# Substitutions in a minibinder against a MarR family regulator

Target, a DNA-binding MarR family transcriptional regulator: MAHADYKYHEDMDKVLHKHGVSKPIYRIMTVLREHQPASIGALAEVALTKRSTVSRIIDRMLEQGLVTTEANPEDNRITEVTLTPAGQQTLRKLTPIVGRQFVRATEGISERDIANLLKTLQKISQNLSKLPIE

Starting binder, 94 residues: PTEEVLRAILEGGKKSGDPEIEELARDLGSRLREVLDNGGLSKEEKKERLYDLLEEYSERLYEAAENSPNPKIAFRMTSQIIFALIRIIVIVSQ

This is the structural model for those sequences.
């Protein structure tokens, strides 16, 4: 499991790099697509990573013209992030490319087994979200 | 297997709540059926046609979702439709 996961991520990094996008940036872009406008804190929570890490990724995305930021009107210490039209276009172009990589990575694995794996992972994630605080 | 996935595409279109996305999902479903049912196509020709559809509908569906009155649900349903198309390519590749 760990070796296959590592190899898949390494190949994905190469493909994304050819299109000027790092894997961390791609991940944040996919979260933004469904959750924007989103604060740095909300992005960190959904992406399961540190706020400082998200903040650095957003700075790079700003430099690349992929996002804009705006102060939250109710609390100007909160920064909200939104994909630019260029960011949305980039993500649309990456979608079929990532799809081809997924098909390649799953060669020799039946669709039924892939679907069962995804359902299992989703159920584990749901169970972890239900754990009592105590 | 492919019939269940085709139904999921149509259902995703309906759940989007956006008539444009629903129409695009129906069109995609019809074009997928044409490719899958074409006995004159080799496996590799079917895959090429399906990747062409993936490229085309990734653009059309996500652009429609960006302009939807309710973009969050539209994006979610579009992502499910596109993943269903990827699943069809996996099946054909077997």
């Amino acid at each position: 499991m760990a070796h296959a996961d590592y190899k898949y991520h390494e190949d994905m990094d190469k493909v994304l790099h050819k299109h000027g996008v790092s894997k961390p940036i791609y991940r944040i872009m996919t979260v933004l697509r469904e959750h924007q406008p989103a604060s740095i804190g909300a992005l960190a929570e959904v992406a399961l990573t540190k706020r400082s890490t998200v903040s650095r990724i957003i700075d790079r995305m700003l430099e690349q013209g992929l996002v804009t930021t705006e102060a939250n009107p109710e609390d100007n210490r909160i920064t909200e992030v939104t994909l630019t039209p260029a960011g949305q276009q980039t993500l649309r172009k990456l979608t079929p490319i990532v799809g081809r990589q997924f098909v390649r990575a799953t060669e020799g694995i039946s669709e039924r087994d892939i679907a069962n794996l995804l359902k299992t992972l989703q159920k584990i994630s749901q169970n972890l979200s239900k754990l009592p605080i105590e | 297997p492919t019939e269940e996935v085709l139904r999921a595409i149509l259902e995703g279109g309906k759940k989007s709540g956006d008539p444009e996305i629903e129409e695009l999902a129906r069109d995609l479903g019809s074009r997928l059926r044409e490719v899958l049912d074409n006995g004159g196509l080799s496996k590799e020709e079917k895959k090429e046609r399906l990747y062409d559809l993936l490229e085309e509908y990734s653009e059309r569906l996500y652009e429609a979702a960006e302009n939807s009155p309710n973009p969050k649900i539209a994006f979610r349903m579009t992502s499910q439709i596109i993943f269903a198309l990827i699943r069809i390519i996996v099946i054909v590749s077997q």

The binder met the site through two helices. Helix 3 lay along target R92, T95, P96 and R100, while helix 4 reached from target R33 to a largely nonpolar patch around F102, V103 and L118, and to nearby E111. All structures and binding outcomes here were computed, and none was measured.

Each mutant was built on and compared with the baseline, the best design up to that point. Substitutions always refer to the binder.

## Y51L+E63L+K72R+S79N

The modelled interaction was essentially unchanged. The leucines preserved packing on target R100 and R92, and the new arginine hydrogen-bonded to the target backbone at H35, Q36 and P37, which lysine had only grazed. The asparagine remained peripheral. Lost packing on target R92, T95 and F102 may have offset the gains, and the starting design remained the baseline.

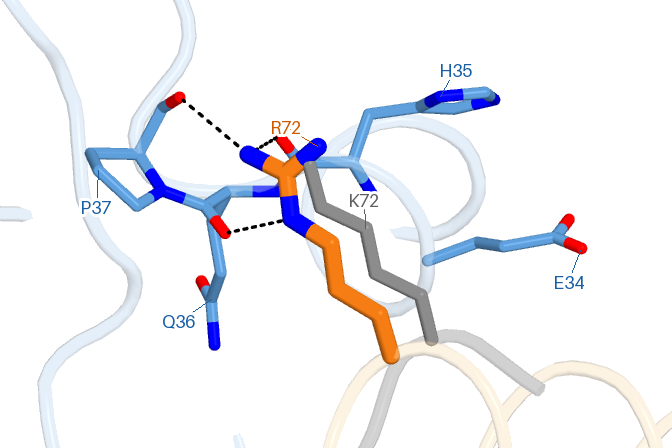
K72R beside target E34, H35, Q36 and P37, with the old side chain gray, the new one orange and target residues blue. Only one of the repeated predictions is pictured each time, with dashes for its possible hydrogen bonds; only those that persist from model to model count as bonds in the text.

## Q94N

This substitution made no appreciable difference to the modelled interaction and was not kept. Asparagine is a methylene shorter than glutamine, but it still hydrogen-bonded to the backbone of target I109.

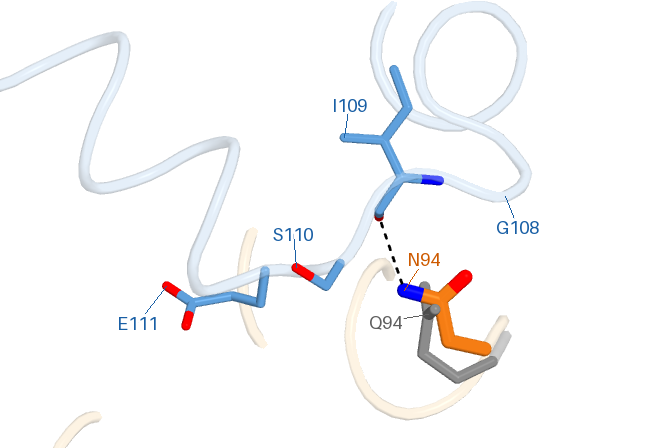
Q94N with target G108, I109, S110 and E111.

## S58T+E66R+R76W+S93Q

The modelled interaction became much weaker. Binder E66 had formed a salt bridge with target R92, and arginine put a like charge there instead. Repulsion plausibly outweighed the added packing of threonine, tryptophan and glutamine on target R92, E34 and V103, respectively, although no substitution was tested separately.

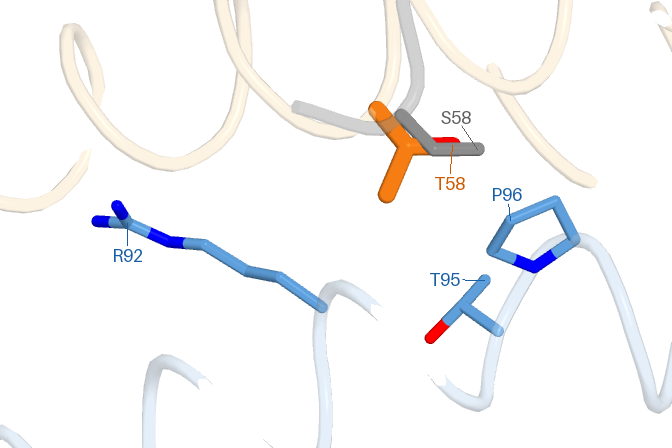
S58T with target R92, T95 and P96.

## L54I+S58G+F75R+I86V

Together these greatly weakened the modelled interaction. Glycine gave up serine's packing on target T95 and P96, though the isoleucine touched both, and valine lost contact with target G99. Binder E66 also lost its salt bridge. The arginine gained a hydrogen bond to the backbone of target R33 but brought positive charge near that residue. Any of these effects could have contributed.

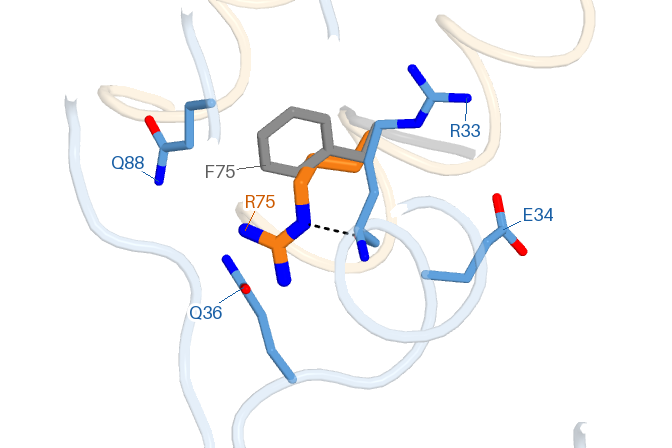
F75R with target R33, E34, Q36 and Q88.

## Y62L+E66S+K72M+V90K

The modelled interaction was far weaker, and the mutant could not be placed reliably on the target. It lacked the tyrosine that had packed on target R33 and R92 and the glutamate that had paired with R92. It also put a charge where valine had met nonpolar target V103, another possible cost.

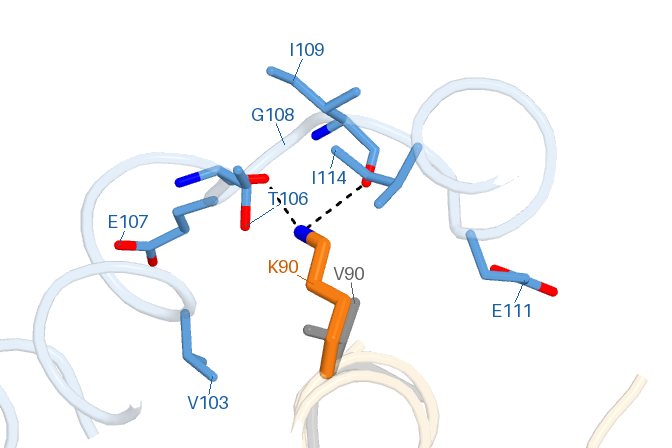
V90K with target V103, T106, E107, G108, I109, E111 and I114.

## R87N

Here the modelled interaction weakened. Arginine had formed a salt bridge with target E111, whereas the short, neutral asparagine packed on target L118. The new contact apparently could not make up for the charge pair.

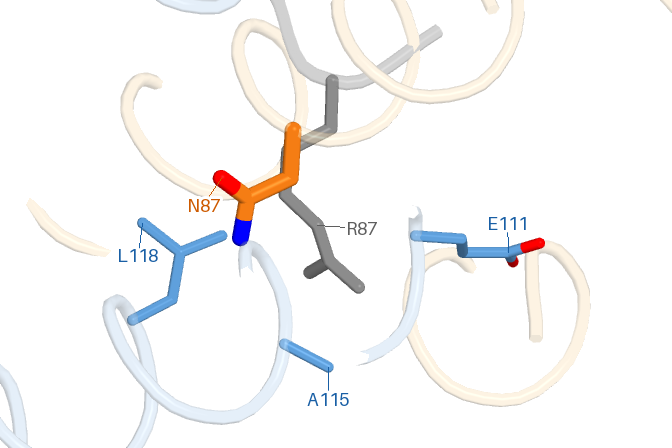
R87N with target E111, A115 and L118.

## E55D

The modelled interaction held steady, and so did the baseline. Glutamate had packed on target P96, while aspartate formed a salt bridge with target R100. The trade seemed even, perhaps because pairing charges also costs them some of their hydration.

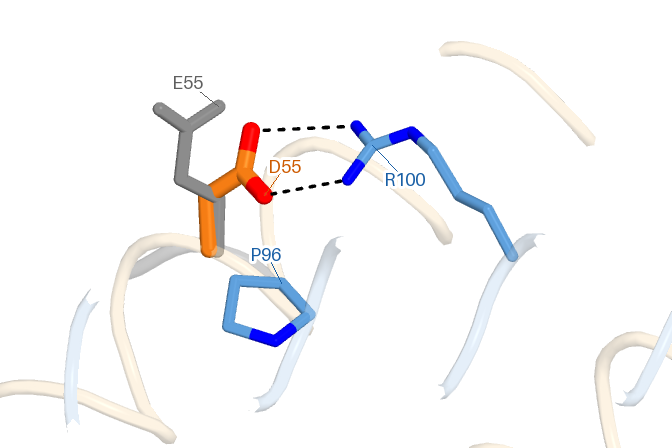
E55D with target P96 and R100.

## Q94M

A much weaker modelled interaction followed. Methionine packed on target S110, but glutamine's hydrogen bond to the backbone of target I109 was gone. Since asparagine had preserved both the bond and the predicted strength, the amide probably mattered more than side-chain length.

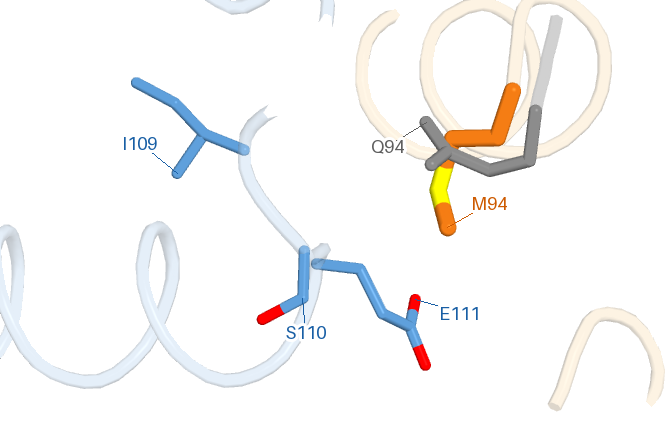
Q94M with target I109, S110 and E111.

## F75N

The modelled interaction grew stronger, and this mutant became the baseline. Phenylalanine had only packed on target R33, while asparagine both packed there and hydrogen-bonded to its backbone. Arginine had made such a bond in a much weaker mutant, but with a positive charge and other substitutions alongside. A compact, neutral polar group appeared to suit the position.

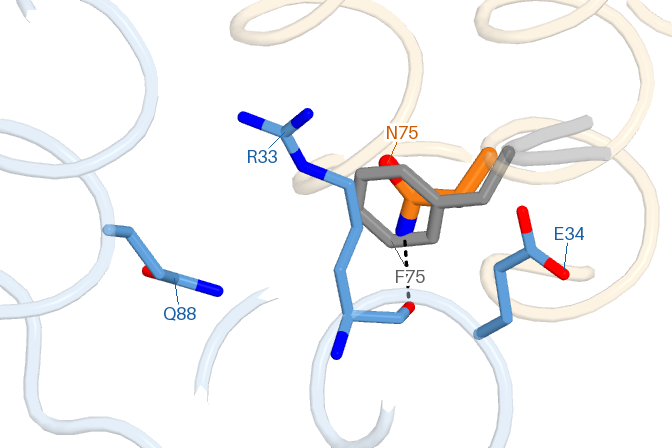
F75N with target R33, E34 and Q88.

## I91A

Little changed in the modelled interaction, and the substitution was not adopted. Alanine still touched target E111, suggesting that isoleucine's extra bulk contributed little against this charged residue.

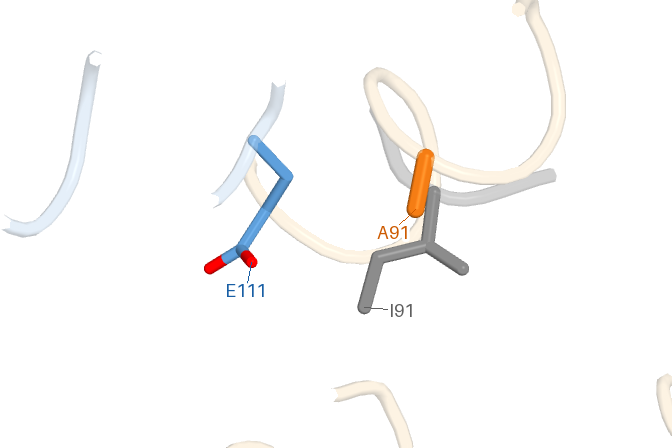
I91A with target E111.

## E59A+Y62R+N75F+R87L

This combination left the modelled interaction far weaker, with no dependable binding arrangement. It removed the binder side chains that formed salt bridges with target R92 and E111, and it reversed F75N. It also replaced the tyrosine lying against target R33 and R92 with a potentially repulsive arginine. The individual costs could not be separated.

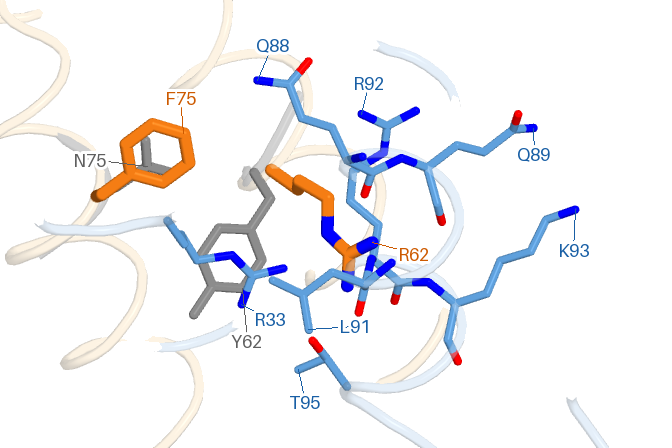
Y62R and N75F, laid onto the earlier design's pose, with target R33, Q88, Q89, L91, R92, K93 and T95.

## S79D

Aspartate weakened the modelled interaction. In this baseline, serine had hydrogen-bonded to target E34. Its replacement formed a salt bridge with target R33 but sat close to the negative E34, so repulsion and the lost hydrogen bond probably outweighed the attraction.

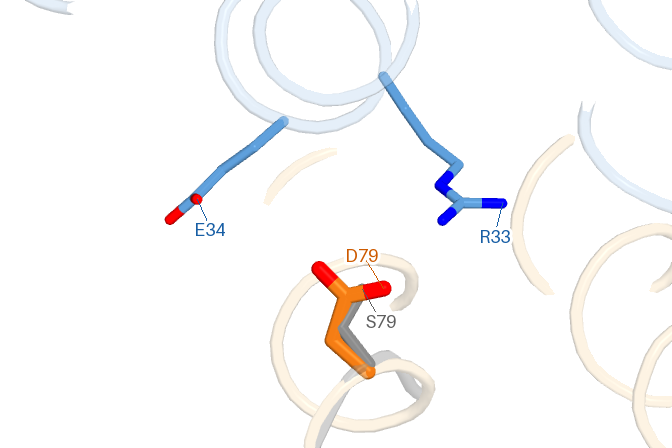
S79D with target R33 and E34.

## V5L+E55D+E63I+K72R

The modelled interaction strengthened, and all four substitutions entered the baseline. Leucine reached target E111 from helix 1, where valine had made no lasting contact. Aspartate again paired with target R100, and isoleucine maintained packing on target R92. Arginine kept lysine's packing on target H35 and added hydrogen bonds to the backbone of H35, Q36 and P37.

E55D alone had been neutral, as had an earlier combination containing K72R, so the gain could be credited only to the set.

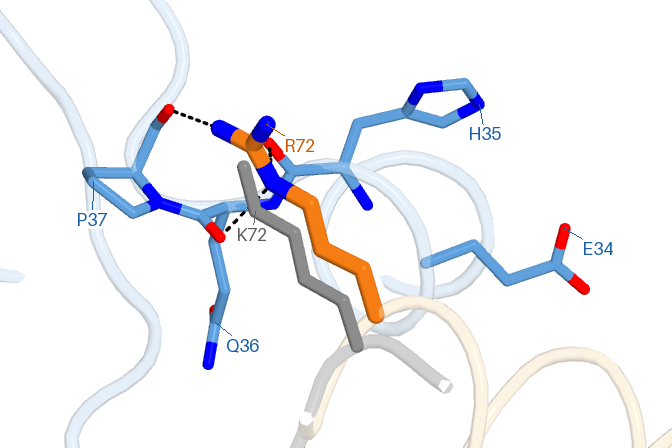
K72R with target E34, H35, Q36 and P37.

## S58I

The modelled interaction stayed about level, and serine was retained. Isoleucine packed on the same target residues, T95 and P96, so this spot seemed to accept a larger nonpolar group without rewarding it.

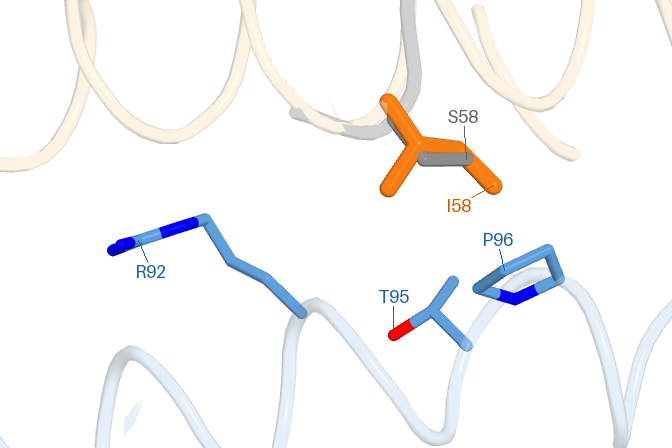
S58I with target R92, T95 and P96.

## D55I+E66Y+R72M+F83W

A large weakening of the modelled interaction resulted, and the binder's placement became uncertain. The mutant lacked the acids that had paired with target R100 and R92, as well as the arginine that had bonded to the target backbone around Q36. Tryptophan may also have crowded target F102 and L118, where phenylalanine had fitted.

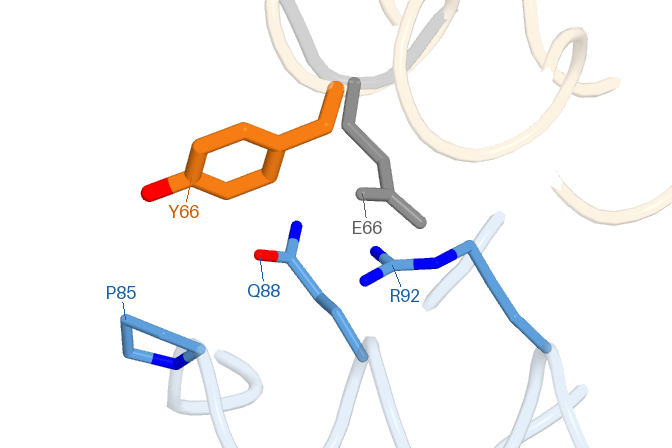
E66Y, laid onto the earlier design's pose, with target P85, Q88 and R92.

## Y51G+S58Y+E66N+S79E

The modelled interaction was much weaker, again without a credible docked structure. Glycine removed the ring that had packed on target R100, and asparagine removed a charge partner for target R92. Tyrosine might have crowded target T95 and P96, while glutamate risked the repulsion from target E34 inferred for S79D.

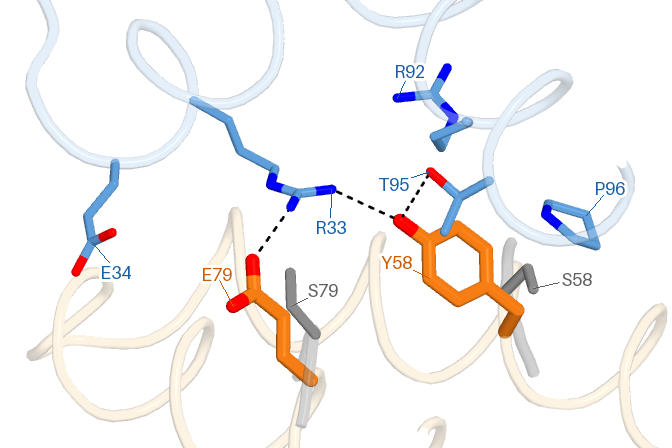
S58Y and S79E with target R33, E34, R92, T95 and P96.

## V35I+Y51F+I86V+Q94N

These substitutions left the modelled interaction much as it was and were not carried forward. Position 35 stayed outside the interface. Phenylalanine kept the packing on target R100 and added V103, valine still met target G99 and F102, and asparagine bonded to the backbone of target G108 as well as I109. Each replacement preserved the general chemistry of its position, which probably explained the tolerance.

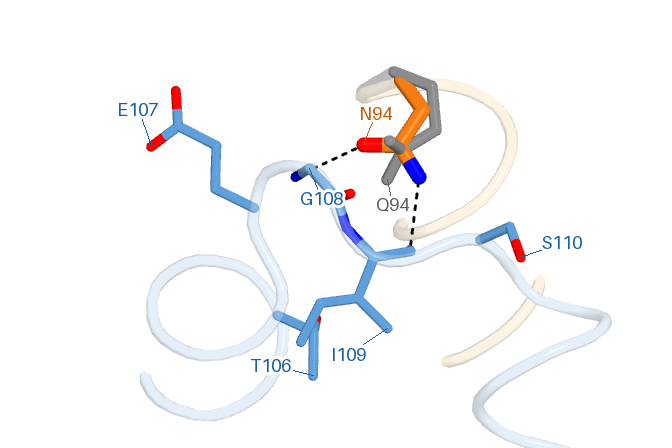
Q94N with target T106, E107, G108, I109 and S110.

## Y62F+E66L+S79T+I91V

The modelled interaction became weaker. Phenylalanine kept the ring packing but lost tyrosine's hydrogen bond to target R33. Leucine touched target Q88 but gave up the salt bridge with target R92. Threonine gained a hydrogen bond to target R33, and valine still met target E111. The lost polar contacts were plausible causes, though neither was isolated.

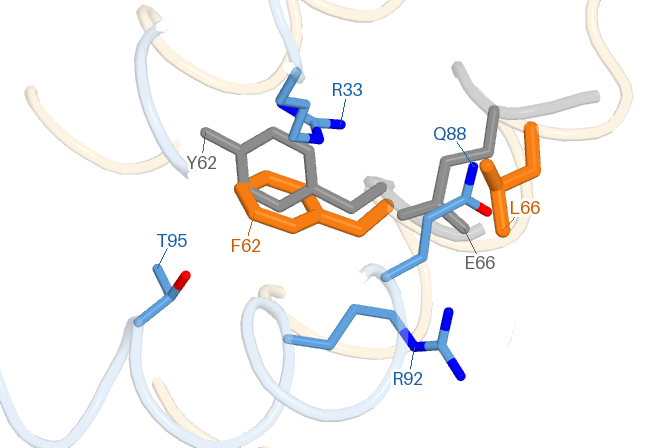
Y62F and E66L with target R33, Q88, R92 and T95.

## The resulting design

The best design carried V5L+E55D+E63I+K72R+F75N. Its modelled interaction was far stronger than that of the starting binder, and its interface was predicted with confidence.

Final binder: PTEELLRAILEGGKKSGDPEIEELARDLGSRLREVLDNGGLSKEEKKERLYDLLDEYSERLYIAAENSPNPRIANRMTSQIIFALIRIIVIVSQ

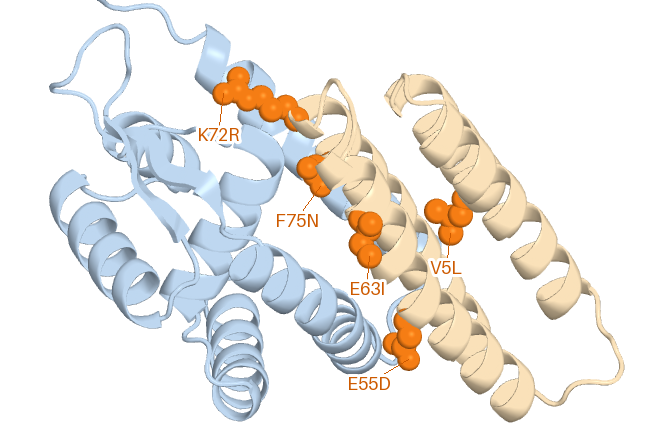
The final complex, with the target pale blue, the binder pale orange and side chains that differ from the start shown as orange spheres.

## What the target wants from a binder

Single substitutions gave the clearest guidance. The predictions favored asparagine at binder position 75 for the backbone of target R33, arginine at 87 for target E111, and an amide at 94 for the backbone of target I109. They disfavored methionine at 94, asparagine at 87, and aspartate at 79 beside target E34.

Combinations suggested keeping glutamate at binder position 66 for target R92 and tyrosine at 62 against target R33 and R92. Every mutant that replaced either had a weaker modelled interaction, although each also carried other substitutions. Positive charge at these positions looked best avoided. Arginine at binder position 72, bonded to the target backbone from H35 to P37, belonged to a favored set with L5, D55 and I63.

Binder F83, I86, I89 and V90 covered the nonpolar patch around target F102, V103 and L118, and the predictions were consistent with keeping them hydrophobic. There was more freedom at binder position 55, where either acid served, and at 58 and 91, where moderate changes in bulk made little predicted difference.